Designing a nanobody against a NUDIX domain protein

A phenylalanine on a β-strand sits in the middle of the site studied here, with hydrophobic side chains and acidic aspartates nearby. It belongs to the target, a NUDIX domain-containing protein from Bacillota. Every structure and binding effect described here is a computed prediction, and nothing has been measured.

Target sequence: MIRKSSALIINNNKMLVVKKKKNPTHYILPGGKIENSETPLDALKRELNEEINLNTVDNDFDFLGIFYTNSQFENSQLETYLFHLNNKKINGEIIIGREIGSYEWISLDDGQRSDLSSGITEFAIKEALKIGNKNDE

Starting nanobody: QVQLVEYGGGSVQAGGYLRLSCVASGSKLSFYNMGWYRQAPGKERELVASIPVRGPPKYADSVKGRFTISRDNAKNTVYLQMNSLKPEDTAVYYCAAKELVRGNKDYWGQGTQVTVSS

The predicted pose of the binder on its target:
């Protein structure tokens, strides 16, 4: 079981995804493994700073729940703590860290792309759509 | 660091109904799984209902079909609707919060008395 924390970062009905240099075949959500002694939220704040130069505090997030997927490369289950970055506006370009090769703002209609991780296709797009529907009401 | 305060306890006749509220302050409710517990005199505290951040609520067998737990994260409040009350539901009811993402700590309210008379 691999434990991860990941962020939904949504702007204009598009979701931010990143590609790591060492695994350039699939986009993933910003975030990463929860290290020993870290809480899920501390891990996410650390990863967002490292990956996209974003400084955050606890109140920037809402917790959406824990989701399970299978890792194709590790033949193991992934346990993902999913957060929505709700109270922090992303203005301008994303400044990626050294471990990130590229990023993209994907449309929430893009769920059939073969270059998206299972976390994105199995739960993240659905969760992002729920957030968008609440905002329209 | 969340503080929990219960409201809505009191005395009712058997067959009646009450609605309990648990108002949280000092933290976002979305960081917690929430529950209602009760303790009758001379008995151990028992889970009545729980509602996770995500997913369906769970109920003790003794209250299924009669009690409904719900949460309103925007109002930072959890509710327990108690219908068809029986004398054996008489207890002090406690709201509890289990932290999920900033540690592994449980938080409790001070409790509210519910008394159901025949």
């Amino acid at each position: 079981m691999i434990r991860k924390s990941s962020a939904l970062i949504i702007n204009n009905n598009k979701m931010l995804v990143v590609k790591k240099k060492k695994n350039p075949t699939h986009y993933i959500l910003p975030g990463g493994k929860i290290e020993n002694s870290e809480t899920p939220l501390d891990a996410l704040k650390r990863e967002l700073n490292e990956e996209i130069n974003l400084n955050t505090v606890d109140n920037d997030f809402d917790f959406l729940g824990i989701f399970y997927t299978n890792s194709q490369f590790e033949n193991s289950q992934l346990e993902t703590y999913l957060f929505h970055l709700n109270n922090k506006k992303i203005n301008g370009e994303i400044i990626i860290g050294r471990e990130i090769g590229s990023y993209e703002w994907i449309s929430l209609d893009d769920g059939q792309r073969s270059d998206l991780s299972s976390g994105i296709t199995e739960f993240a797009i659905k969760e992002a759509l729920k957030i968008g529907n609440k905002n329209d009401e | 660091q969340v503080q929990l305060v219960e409201y809505g306890g009191g005395s009712v006749q058997a067959g009646g109904y009450l609605r309990l509220s648990c108002v949280a302050s000092g933290s976002k409710l979305s960081f917690y799984n929430m529950g209602w517990y009760r303790q009758a005199p001379g008995k151990e505290r028992e889970l009545v209902a729980s509602i996770p951040v995500r997913g369906p609520p769970k109920y003790a067998d003794s209250v299924k079909g009669r009690f409904t737990i719900s949460r309103d994260n925007a109002k930072n409040t959890v509710y327990l609707q108690m219908n068809s009350l029986k004398p054996e539901d008489t207890a002090v009811y406690y709201c509890a919060a289990k932290e999920l993402v900033r540690g592994n700590k449980d938080y409790w309210g001070q409790g509210t008395q519910v008394t159901v008379s025949s």

Residues are numbered sequentially along each chain, without an antibody scheme. That phenylalanine is target F63, and all three binding loops of the starting nanobody touch it, through F31 in CDR1, V53 in CDR2, and L100 and V101 in CDR3. Around them, binder K28, R54 and R102 form salt bridges with target D62, E127 and D58, respectively. Each mutant is made from the running best and compared with it, beginning with this starting design.

1. What happens when the binder takes K28→R in CDR1 together with R54→Q and P57→T in CDR2? Result: the mutant is more likely to bind, by the model, and becomes the running best. R28 keeps the salt bridge to target D62 but loses lysine's hydrogen bonds to the backbone of target N59 and F61. Q54 gives up the E127 salt bridge, escapes the like charge of target K130, and hydrogen bonds to the backbone of target I66. Position 57 has no lasting contact either way, while binder S30 gains a hydrogen bond to D62. This comparison alone cannot divide the credit.

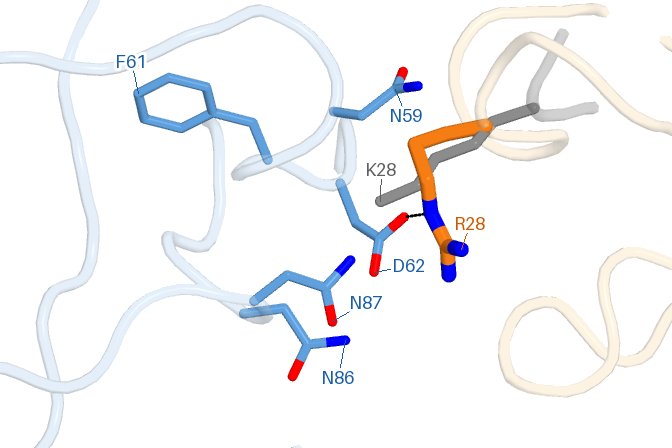
K28→R near target N59, F61 and D62, with the old side chain gray, the new one orange and target residues blue. Throughout, dashed lines are the polar contacts of just the one model drawn; a bond that most other predictions lack is treated as absent in the text.

2. How does Q54→R, restoring the original CDR2 residue, affect the design? Result: by the model, binding is far less likely. Q54 lies against target G65 and I66 and bonds to the I66 backbone, whereas the mutant cannot be placed reliably. Glutamine therefore matters, at least alongside R28 and T57, perhaps because a neutral amide suits this stretch of backbone better than a long, charged side chain.

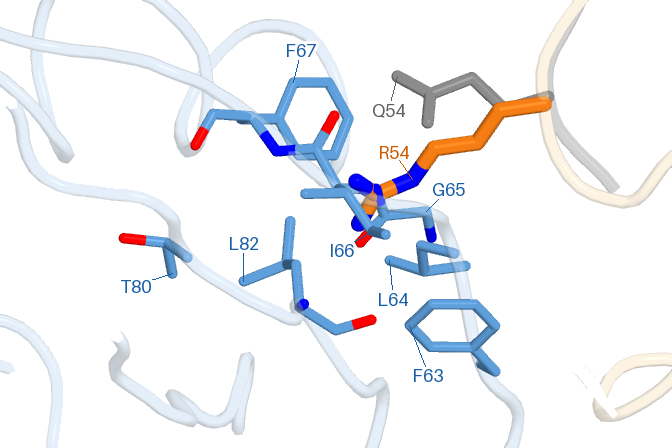
Q54→R laid onto the earlier design's pose, beside target G65, I66 and F67.

3. What does S30→N do in CDR1? Result: the model rates this mutant far less likely to bind. Serine hydrogen bonds to both target D62 and the backbone of target F63. Asparagine keeps the D62 bond but loses contact with F63, and binder F31 slips off D62. The small hydroxyl seems to fit close to the strand where a larger amide cannot.

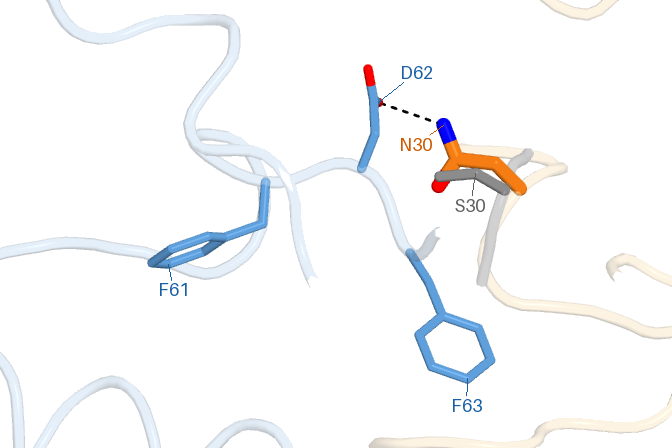
S30→N beside target F61, D62 and F63.

4. And N33→D, which puts a negative charge in CDR1? Result: binding becomes more likely, by the model, and D33 joins the running best. Neither asparagine nor aspartate touches the target consistently, so the contacts do not explain the gain.

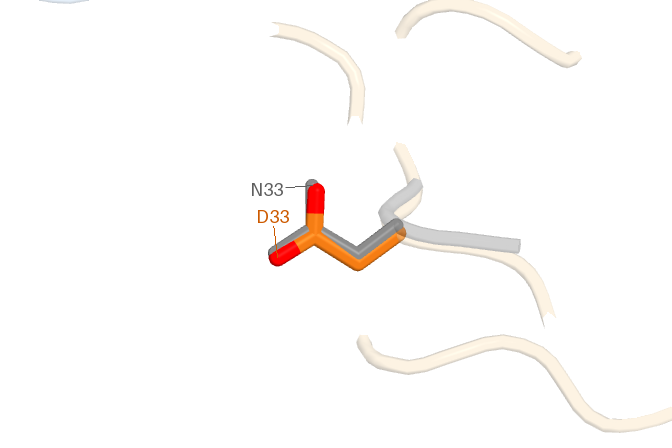
N33→D, with no target residue close enough to be drawn.

5. What follows from combining R28→T in CDR1 with V101→S and R102→Q in CDR3? Result: the combination is far less likely to bind, by the model. In the running best, the arginines pair with target D62 and D58, while V101 rests on target F63 and F83. The mutant has no dependable pose. Losing positive charges and a hydrophobic side chain could each hurt, but their effects are not separated here.

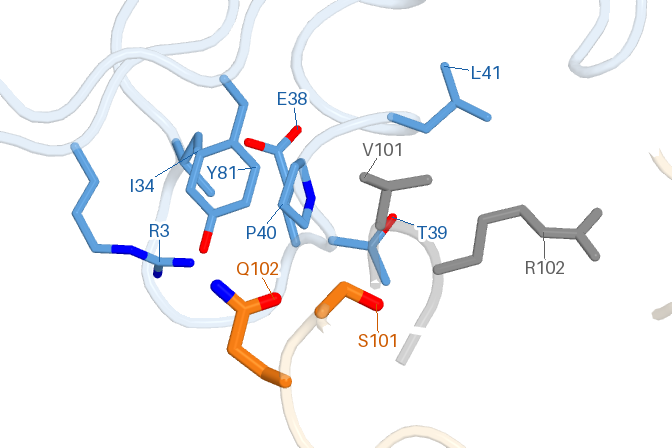
V101→S and R102→Q laid onto the earlier design's pose, near target T39, P40 and L41.

6. How does the design respond to F31→Y in CDR1 plus L100→M and V101→T in CDR3? Result: its modelled likelihood of binding falls sharply. All the original residues touch target F63, and F31 also reaches target L41, D58, F61, D62 and F83. The mutant's placement is too uncertain to assign contacts. These changes look conservative, yet tyrosine and threonine bring hydroxyls to a largely hydrophobic patch. That may be the cost, though no single change can be blamed.

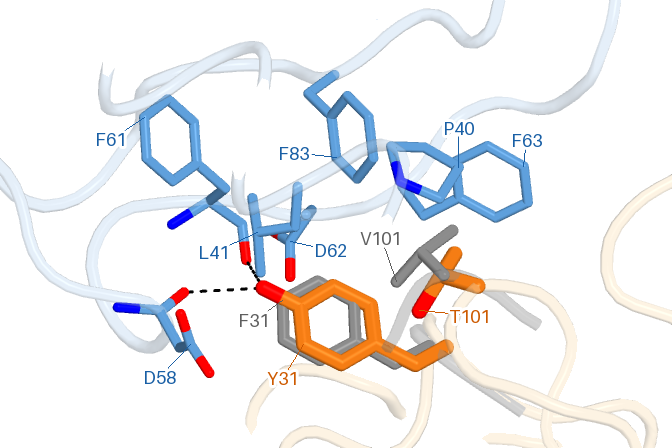
F31→Y and V101→T among target L41, F61, F63 and F83.

7. What about Q54→V, a short, branched side chain in CDR2? Result: the mutant comes out far less likely to bind in the model. No trustworthy pose emerges for it. Valine's side chain cannot form the hydrogen bond that glutamine offers the backbone of target I66, which plausibly contributes.

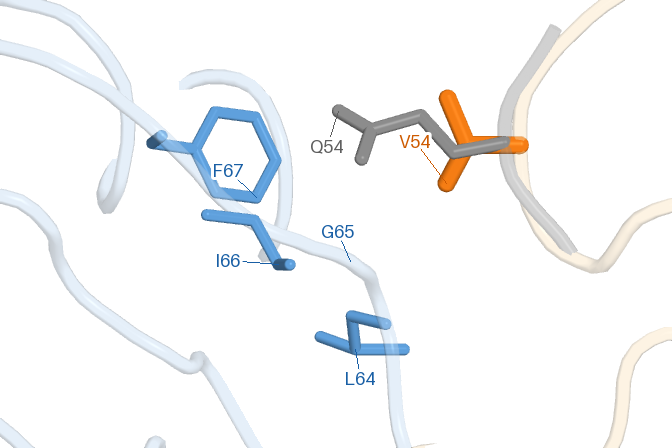
Q54→V beside target L64, G65, I66 and F67.

8. What comes of E99→D, which shortens an acidic side chain in CDR3? Result: this mutant is more likely to bind, by the model, and takes over as the running best. Position 99 has no steady contact with the target before or after, but binder V101 now also nestles against target L41. The shorter side chain may help indirectly by adjusting how the loop sits.

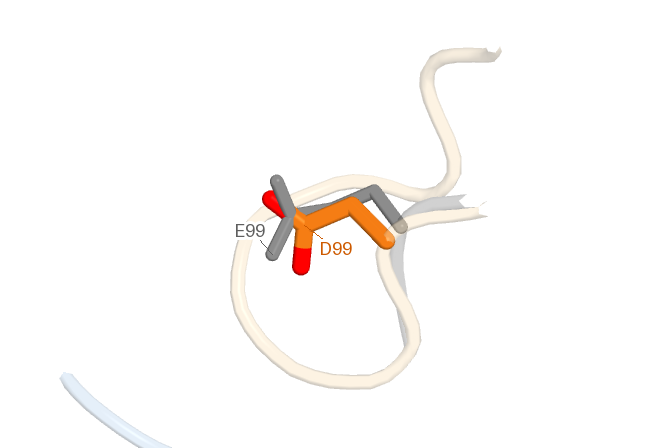
E99→D, with no target residue near enough to appear.

9. How does S30→N fare now that the binder carries D33 and D99? Result: the model finds it less likely to bind, so serine stays. Asparagine again holds target D62 but loses the bond to the F63 backbone, and binder F31 again leaves D62. A new hydrogen bond from binder R28 to the backbone of target F61 apparently does not compensate.

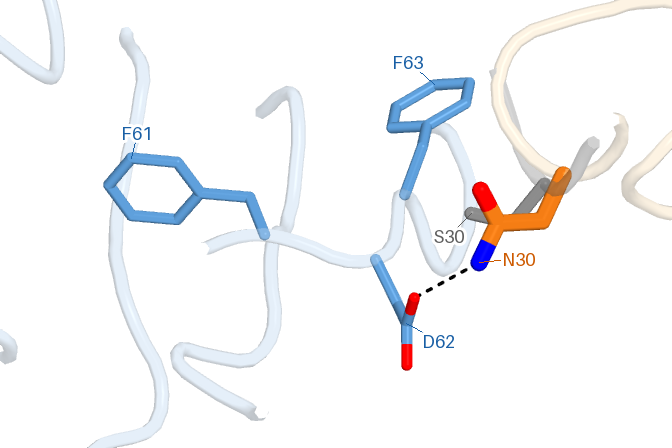
S30→N with target F61, D62 and F63.

10. What if V101→G removes a CDR3 side chain altogether? Result: binding is far less likely, by the model. Valine fits against target L41, F63 and F83, while its backbone hydrogen bonds to target T39 and the L41 backbone. The glycine mutant finds no reliable placement. Glycine could in principle make the same backbone bonds, which suggests that valine's shape helps hold the loop where they form.

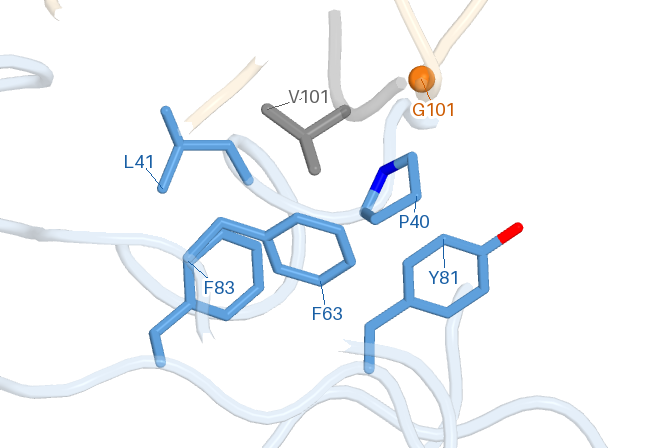
V101→G laid onto the earlier design's pose, near target L41, F63 and F83.

11. And if V101→W puts a large aromatic ring there? Result: the model judges the mutant far less likely to bind. Tryptophan still touches target F63 and F83 and reaches P40, but the hydrogen bonds to target T39 and L41 vanish, and both it and binder R102 are off L41. Taken with glycine, this points to a space that needs filling but has little room to spare.

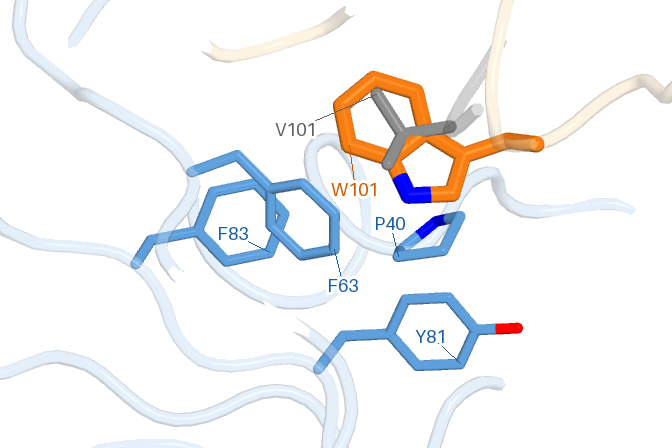
V101→W with the old binder laid onto the new pose, near target P40, F63, Y81 and F83.

12. What is the effect of Q54→Y in CDR2? Result: it makes binding far less likely in the model. Tyrosine lies against target G65 and F67 but lacks the hydrogen bond to the I66 backbone. Elsewhere, binder R28 gains a bond to the backbone of target F61. Arginine, valine and tyrosine all trail glutamine, suggesting that its well-placed amide is worth more than charge or hydrophobic surface.

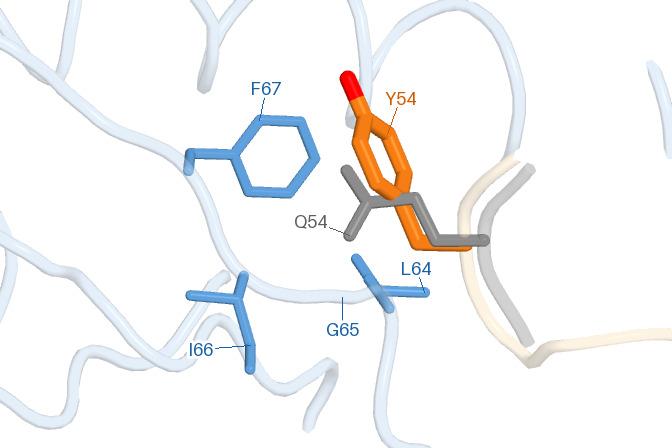
Q54→Y next to target L64, G65, I66 and F67.

13. Where does V53→Q, a polar replacement in CDR2, leave the design? Result: it is about as likely to bind as before, by the model, and the running best keeps valine. Hydrophobic contact with target F63 gives way to a hydrogen bond with that residue's backbone. Binder S30 and Q54 also settle against target F63 and I66, respectively. The exchange appears roughly even.

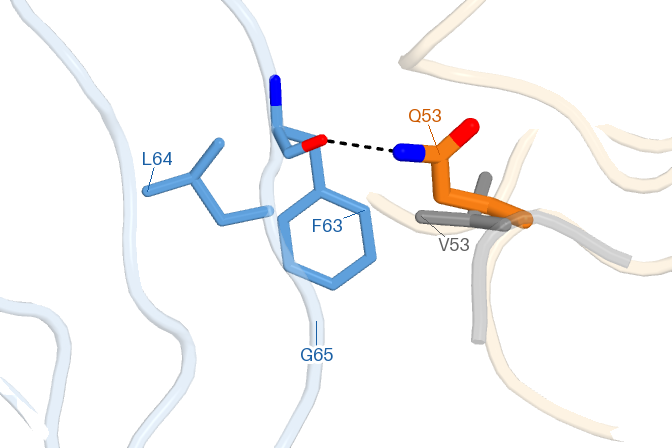
V53→Q beside target F63, L64 and G65.

14. What does reversing a CDR3 charge with R102→E bring? Result: by the model, this mutant is far less likely to bind. Arginine leans on target L41 and forms a salt bridge with target D58, whereas glutamate sets its negative charge beside that aspartate. Binder V101 also loses its backbone bonds to target T39 and L41, so repulsion may displace the loop. New contacts from binder R28 to target F61 and binder V53 to target L64 do not make up the loss.

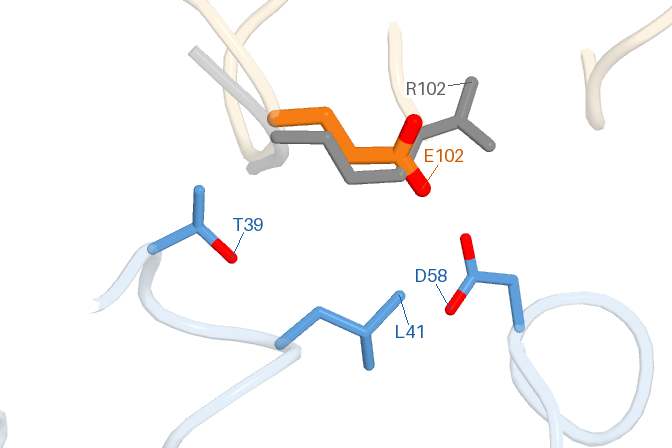
R102→E near target T39, L41 and D58.

15. How does L100→W play out in CDR3? Result: the predicted likelihood of binding drops steeply. Leucine touches target F63, but tryptophan finds no stable partner, and neighboring V101 loses both its packing and its backbone bond with target L41. Binder R28 and Q54 add contacts with target F61 and I66, yet the bulky ring probably unseats a more important part of the interface.

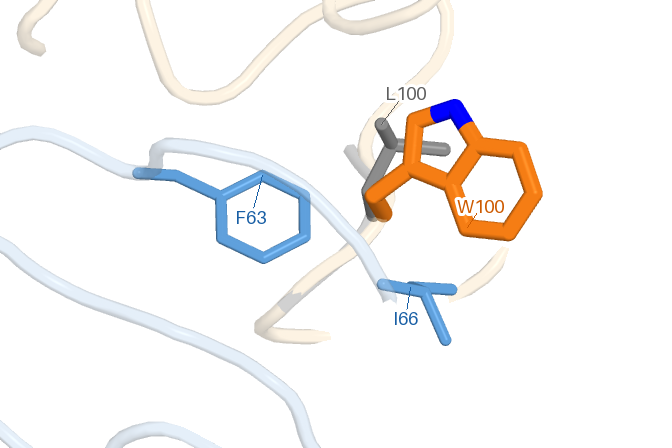
L100→W with target F63 and I66.

16. What happens with S30→H, which places an imidazole ring in CDR1? Result: the mutant is far less likely to bind, by the model. Like asparagine, histidine keeps a hydrogen bond to target D62, loses the one to the F63 backbone, and costs binder F31 its contact with D62. The repeated pattern suggests that this position needs small size as well as polarity.

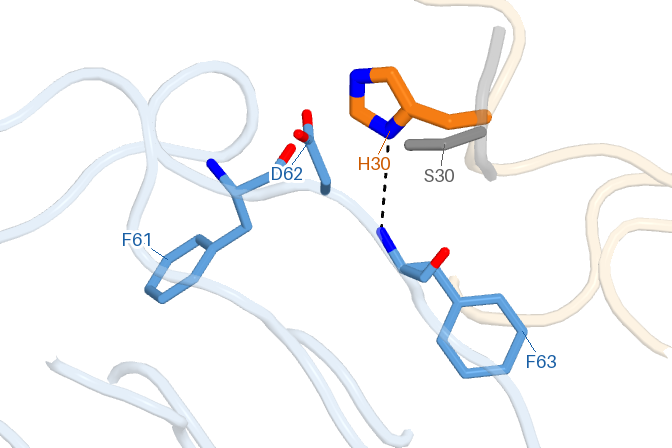
S30→H beside target F61, D62 and F63.

The best design overall is mutant 8, which carries K28→R, N33→D, R54→Q, P57→T and E99→D. By the model, it is far more likely to bind than the starting nanobody, and its interface is predicted with confidence.

Final nanobody: QVQLVEYGGGSVQAGGYLRLSCVASGSRLSFYDMGWYRQAPGKERELVASIPVQGPTKYADSVKGRFTISRDNAKNTVYLQMNSLKPEDTAVYYCAAKDLVRGNKDYWGQGTQVTVSS

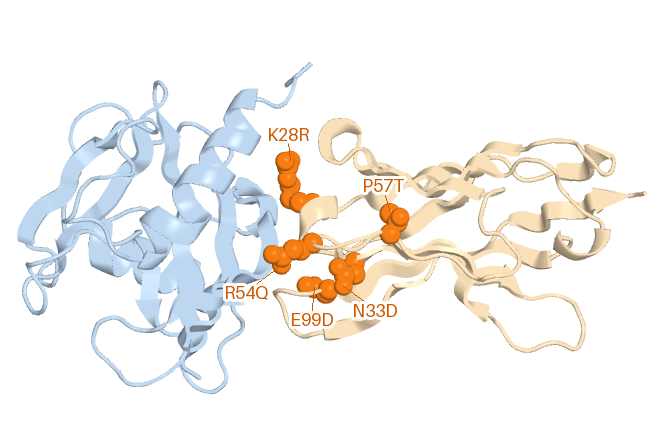
The whole final complex, with the target pale blue, the binder pale orange and side chains that differ from the start as orange spheres.

The predictions favor a binder that surrounds target F63 with hydrophobic side chains of fitting size: F31, L100 and especially V101, which also touches target L41 and F83 and bonds through its backbone to T39 and L41. Binder position 53 is more forgiving, accepting valine or glutamine. Along the target's strand, they favor polar groups that reach the backbone, namely a small serine at binder position 30 for F63 and a glutamine at 54 for I66.

The favored design also meets the target's acids with positive charge, R102 at D58 and R28 at D62, although only position 102 is tested alone. Aspartates at binder positions 33 and 99 improve predicted binding without steady contacts of their own. The changes to avoid, by the model, are asparagine or histidine at 30, arginine, valine or tyrosine at 54, tryptophan at 100 or 101, glycine at 101, and a negative charge facing target D58.